Target, a type-4 uracil-DNA glycosylase from Synergistales: MDAFSLRQRIEVCEKCELCGMRQQPVIGEGLAECRVMLVGEAPGATEDETGRPFVGRSGNLLCQLIEEAGLSREFFFITNMVKCRPPENRKPTKDELDACRPFLEEQIRLLSPLLIVTAGNTPTQWFLNTRKGVTALRGQYYPWDFEGRKIKIRPLFHPSYLLRNRSREKGRPLHQTLCDLREIASFLK

Starting design, a 65-residue minibinder: DWVERVRDALRAGDEEEAERVFRNVPEPPSEPLKREAFEAMDELNYGGASEEFLERARAAFERVR

The target site combines helical residues (R57, N121, V134, T135, S160, Y161, R164) with loop residues (E41, E88 to K91, G133, F157, H158, N165, R172). The binder meets it mainly through helix 2, the following loop and helix 3. All structures are modeled, and every binding outcome is a prediction from those models rather than a measurement. Mutations always refer to the binder, and the baseline is the best design so far.

## Step 1: D42N/G47A

The D42N/G47A variant is predicted to bind worse than the starting design. In helix 3, D42 forms a salt bridge with target R164 and a hydrogen bond with N165, while G47 hydrogen-bonds to the backbone of target V134 and T135. Asparagine removes the charge, and alanine adds a methyl where the backbones meet. Either could hurt, but the variant has no reliable placement to inspect.

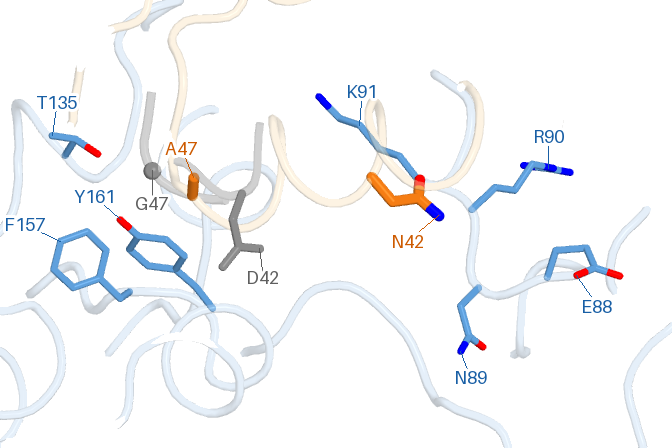
G47A and D42N, with old side chains in gray, new ones in orange and target residues, including T135 and Y161, in blue. Here and below, any dashes link polar atoms that lie close in one sampled model; the description keeps to bonds found in a majority of the models.

## Step 2: N45Q/Y46F

N45Q/Y46F is predicted to reduce target engagement. In helix 3, N45 only grazes target N121, whereas Y46 rests against H158, S160 and Y161. Phenylalanine keeps the ring without its hydroxyl, and glutamine lengthens the amide side chain. Both changes are conservative, yet the binding mode becomes uncertain.

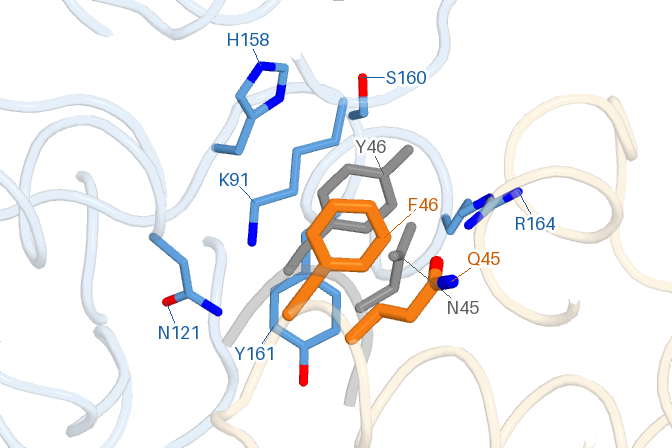
Y46F and N45Q with target N121, H158, S160 and Y161.

## Step 3: P28Y/Y46E

The P28Y/Y46E variant's affinity is estimated to be far below the baseline's. Loop residue P28 lies against target R164, and tyrosine there is bulkier and restrains the backbone less. Glutamate at 46 replaces a broad aromatic surface with a charge. Lost packing is plausible, though no dependable complex emerges.

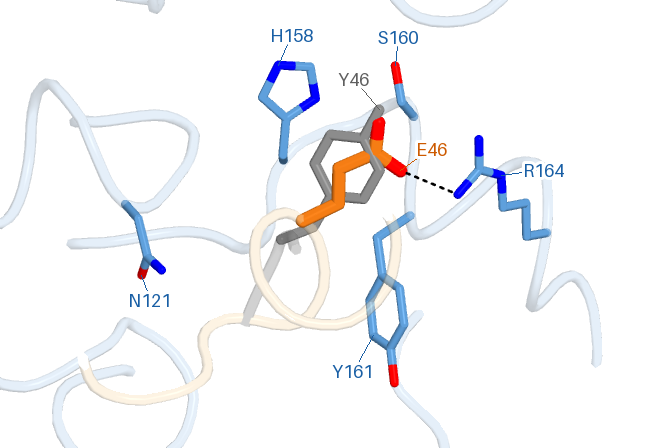
Y46E with target H158, S160, Y161 and R164.

## Step 4: V25A/G48D

Next to the baseline, V25A/G48D is predicted to bind far worse. V25 hydrogen-bonds to target R164 through its backbone, which alanine could also do. G48, just past helix 3, skims target N121, G133 and T135. Aspartate might crowd that turn, or alanine might loosen the earlier loop; the uncertain pose cannot distinguish these.

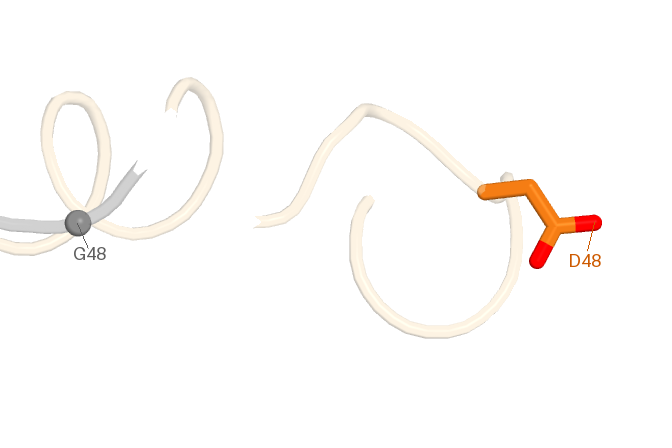
G48D laid onto the baseline pose, with no target residue close enough to draw.

## Step 5: R23M/F53Y

R23M/F53Y is expected to weaken binding greatly. From helix 2, R23 forms a salt bridge with target E41, hydrogen-bonds to the N89 backbone and lies along R90 and K91. Methionine cannot reproduce those polar bonds. F53, in helix 4 against target T135, also gains a hydroxyl, so the blame is not isolated, and the model cannot dock the variant convincingly.

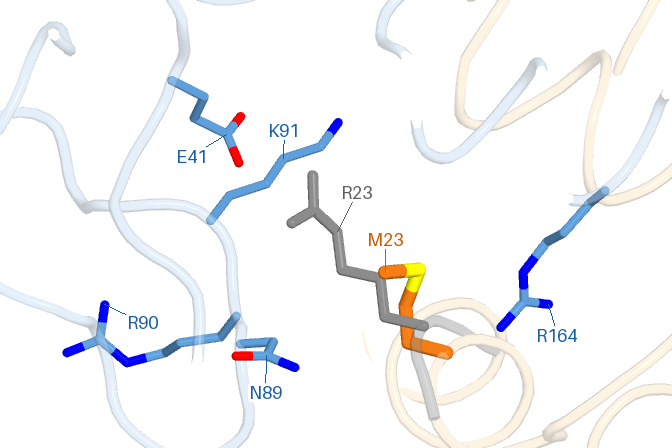
R23M with target E41, N89, R90 and K91.

## Step 6: D42L/F53R

D42L/F53R is predicted to perform better than the baseline. L42 still sits against target Y161 and R164 but gives up the salt bridge and the bond to N165. R53 barely reaches target T135, while binder Y46 gains a hydrogen bond to R164. With more apparently lost than gained, the contacts do not readily explain the improvement. Both mutations enter the baseline.

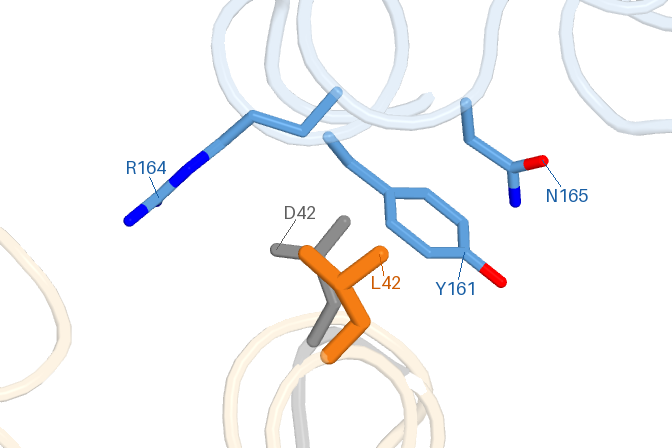
D42L with target Y161, R164 and N165.

## Step 7: L42D/G47S

The L42D/G47S variant is expected to bind worse than the baseline. Aspartate recovers its bonds to target R164 and N165, and S47 hydrogen-bonds to T135, as the glycine backbone did. Elsewhere, binder R23 loses contact with target R90, binder E27 its salt bridge to R57, and binder Y46 its hydrogen bond to R164. A side chain at 47 may shift the binder enough to disturb distant contacts.

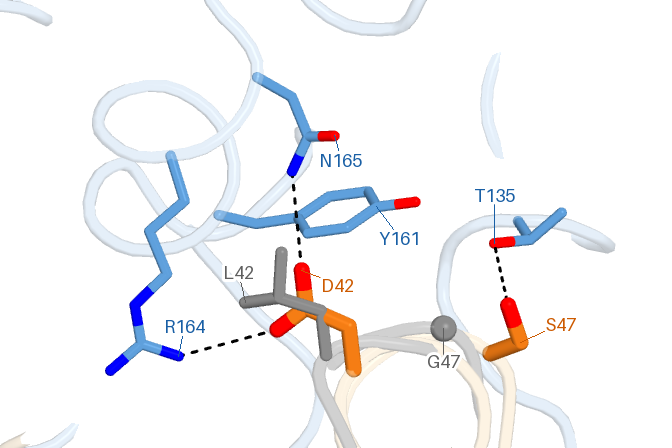
L42D and G47S with target T135, Y161, R164 and N165.

## Step 8: F38I/E43M

F38I/E43M is predicted to reduce engagement sharply. In helix 3, F38 lies against target R164 and E43 hydrogen-bonds to Y161. Isoleucine lacks the flat ring that suits an arginine, and methionine is a poor hydrogen-bond partner. Both contacts may suffer, though no trustworthy pose confirms this.

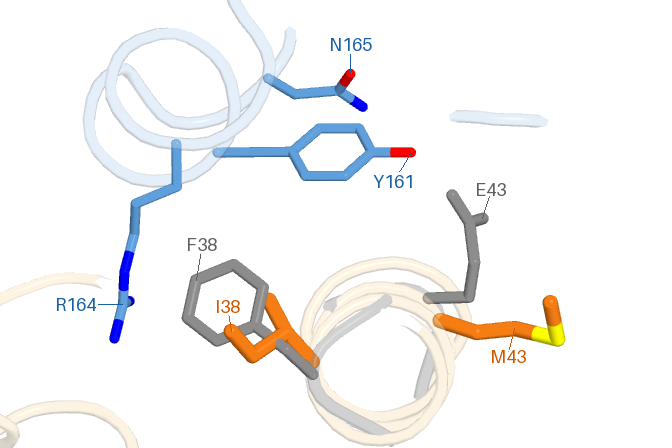
E43M and F38I laid onto the baseline pose, with target Y161, R164 and N165.

## Step 9: E27R/E43Q

The estimated affinity of E27R/E43Q is lower than the baseline's. Reversing the charge at loop position 27 removes the salt bridge to target R57 and leaves no lasting contact. Q43 keeps the hydrogen bond to target Y161, while binder Y46 slips off H158. The lost charge pair seems the likelier cause.

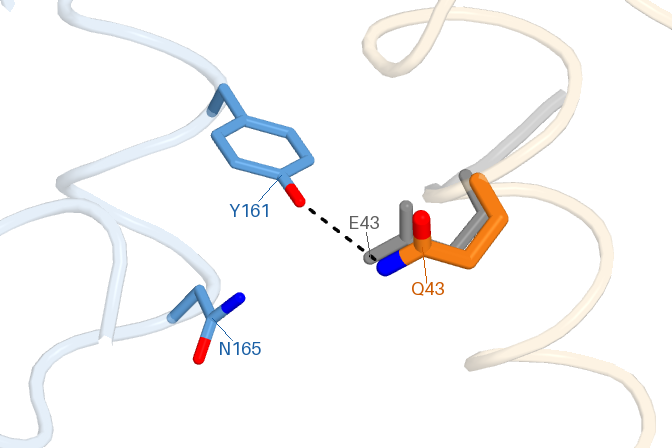
E43Q with target Y161 and N165.

## Step 10: F22G/P26R

Compared with the baseline, F22G/P26R is predicted to bind better. F22, in helix 2, meets target R164 through packing and a backbone hydrogen bond; G22 holds neither. P26 only brushes target R57 and R164, whereas R26 lies against R57 despite their like charges. Binder R23 gains a backbone hydrogen bond to R164. The segment may settle more favorably once the ring and proline are gone, but the contacts explain little. Both mutations carry forward.

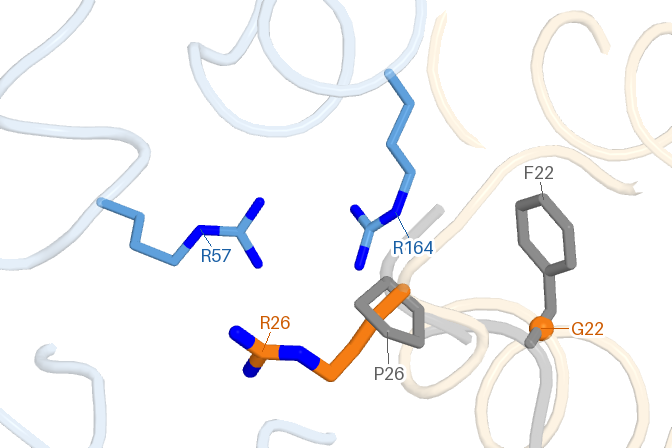
P26R and F22G with target R57 and R164.

## Step 11: E4R/F38Y

E4R/F38Y is expected to leave binding about as it is. Position 4, in helix 1, makes no sustained target contact with either charge. Y38 lies against target R164 just as F38 does, suggesting that the ring matters and a hydroxyl is tolerated. The baseline stays.

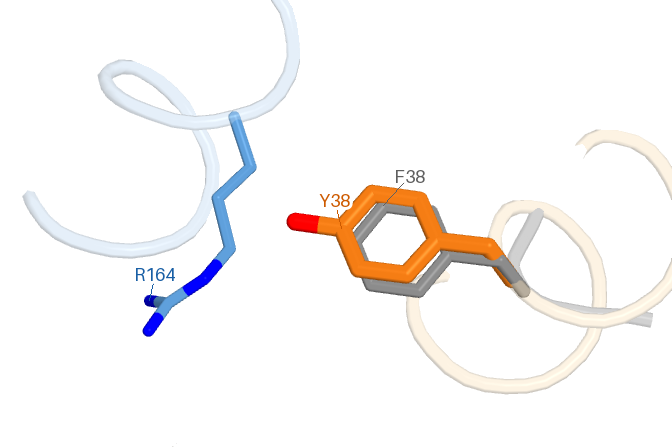
F38Y with target R164.

## Step 12: N24L/F38L

N24L/F38L is predicted to perform far worse than the baseline. N24, in helix 2, hydrogen-bonds to the backbone of target E88, which a leucine side chain cannot do. L38 removes the ring beside target R164. Either loss could matter, and the variant's position on the target is unresolved.

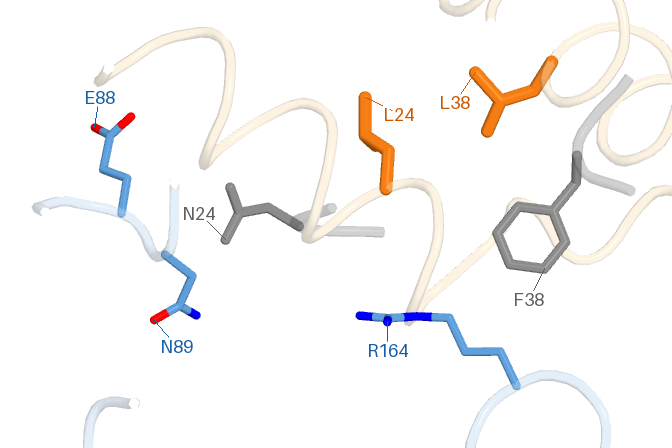
N24L and F38L laid onto the baseline pose, with target E88, N89 and R164.

## Step 13: E4R/A59E

The E4R/A59E variant is predicted to bind about as well as the baseline. Neither position 4 nor position 59, in helix 4, keeps contact with the target before or after, which likely explains why their charge matters little. Neither mutation is kept.

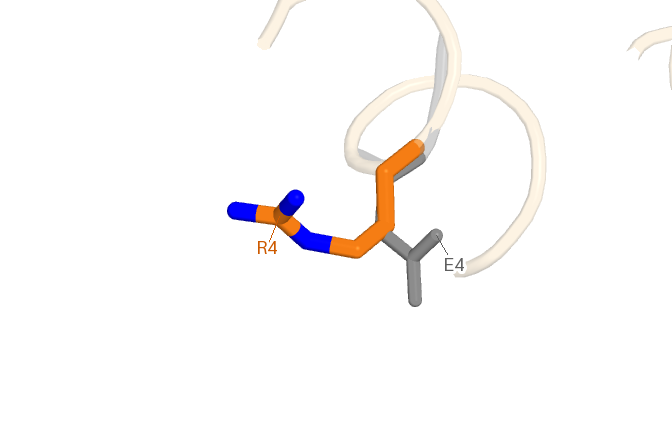
E4R, with no target residue close enough to draw.

## Step 14: E27W/E43F

E27W/E43F is predicted to cut engagement substantially. Tryptophan cannot replace E27's salt bridge to target R57. E43 now touches target Y161 only lightly, but phenylalanine adds bulk there. Lost charge pairing or crowding could be responsible; the modeled arrangement is too uncertain to tell.

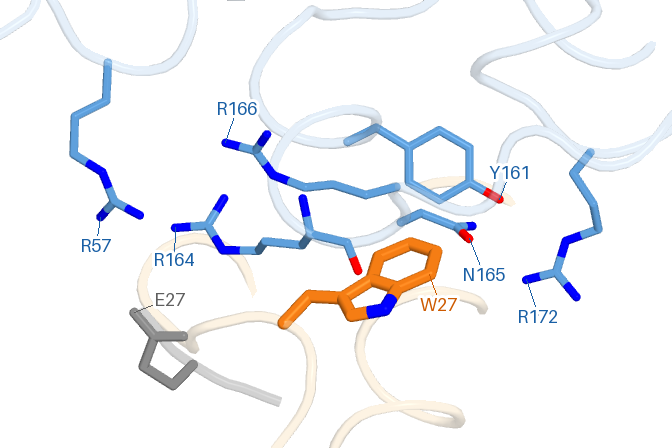
E27W laid onto the baseline pose, with target residues including R57, Y161 and R164.

## Step 15: M41F/L42D

The estimated affinity of M41F/L42D is far higher than the baseline's. In helix 3, binder M41 has no persistent target contact, and F41 just reaches R164. D42 restores the salt bridge to R164 and the hydrogen bond to N165, while staying against Y161.

Elsewhere, binder E19 gains a salt bridge to target K91, which binder R23 no longer lies against. Binder G22 gains a backbone hydrogen bond to R164, and Y46 exchanges its hydrogen bond with R164 for packing. Ring and carboxylate may together enclose this arginine more fully. The same L42D accompanied a loss in step 7, so its value seems to depend on the surrounding sequence. Both mutations join the baseline.

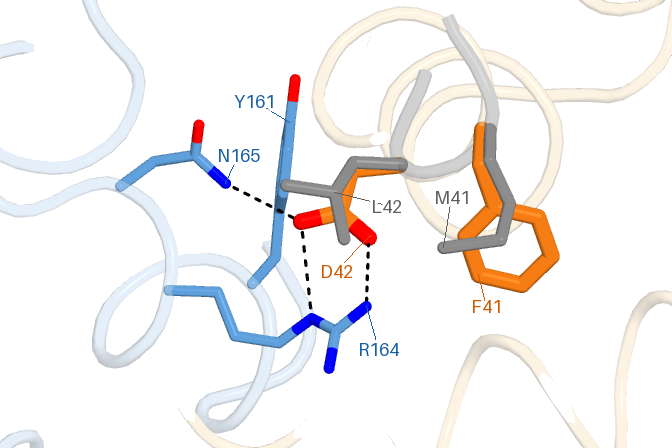
L42D and M41F with target Y161, R164 and N165.

## Step 16: F38T/Y46I

Beside the baseline, F38T/Y46I is predicted to bind far worse. F38 flanks target R164, and Y46 spans H158, S160, Y161 and R164, with its backbone bonded to N121. Smaller, beta-branched side chains probably cover less of this surface and suit the helix less well. No credible pose results.

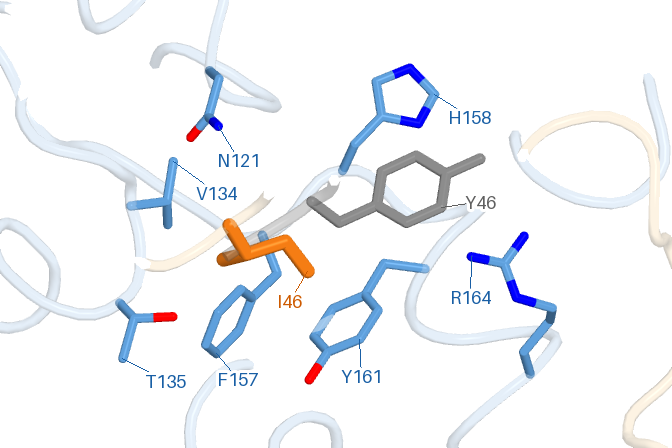
Y46I with target N121, H158, Y161 and R164.

## The final design

The best design comes from step 15: DWVERVRDALRAGDEEEAERVGRNVREPPSEPLKREAFEAFDELNYGGASEERLERARAAFERVR

It differs from the start by F22G/P26R/M41F/F53R, with position 42 back at aspartate. It is predicted to bind far better than the start, and its modeled interface is confident.

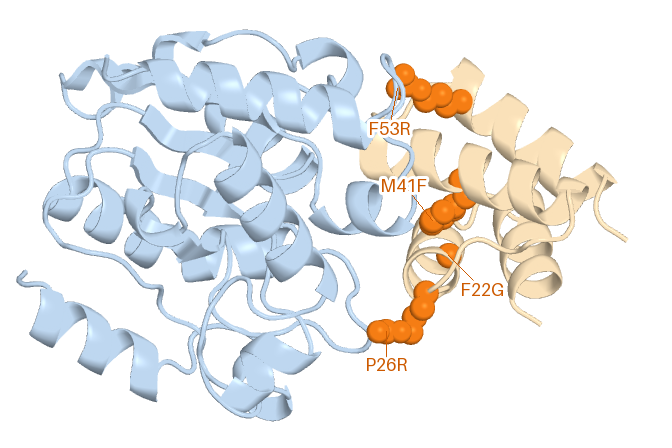
The final complex, with the target in pale blue, the binder in pale orange and side chains that differ from the start as orange spheres.

## What the target wants

Because mutations came in pairs, preferences at single positions are inferences. The predictions favor surrounding target R164 with backbone hydrogen bonds from binder positions 22, 23 and 25, an aromatic ring at 38 (phenylalanine or tyrosine) and tyrosine at 46, which also covers target H158, S160 and Y161. Aspartate at 42 fares best alongside phenylalanine at 41, although leucine is workable.

Around this center, they favor complementary charges: binder E19 with target K91, R20 with E88, R23 with E41, and E27 with R57. Binder N24 supplies an amide for the target E88 backbone, and glycine at 47 allows a close approach to target V134 and T135.

The changes to avoid, on these predictions, are nonaromatic residues at 38, replacements for Y46, side chains at 47 or 48, nonpolar residues at 23, 24 or 43, and loss of the acid at 27. Charge changes at 4 and 59 appear to matter little.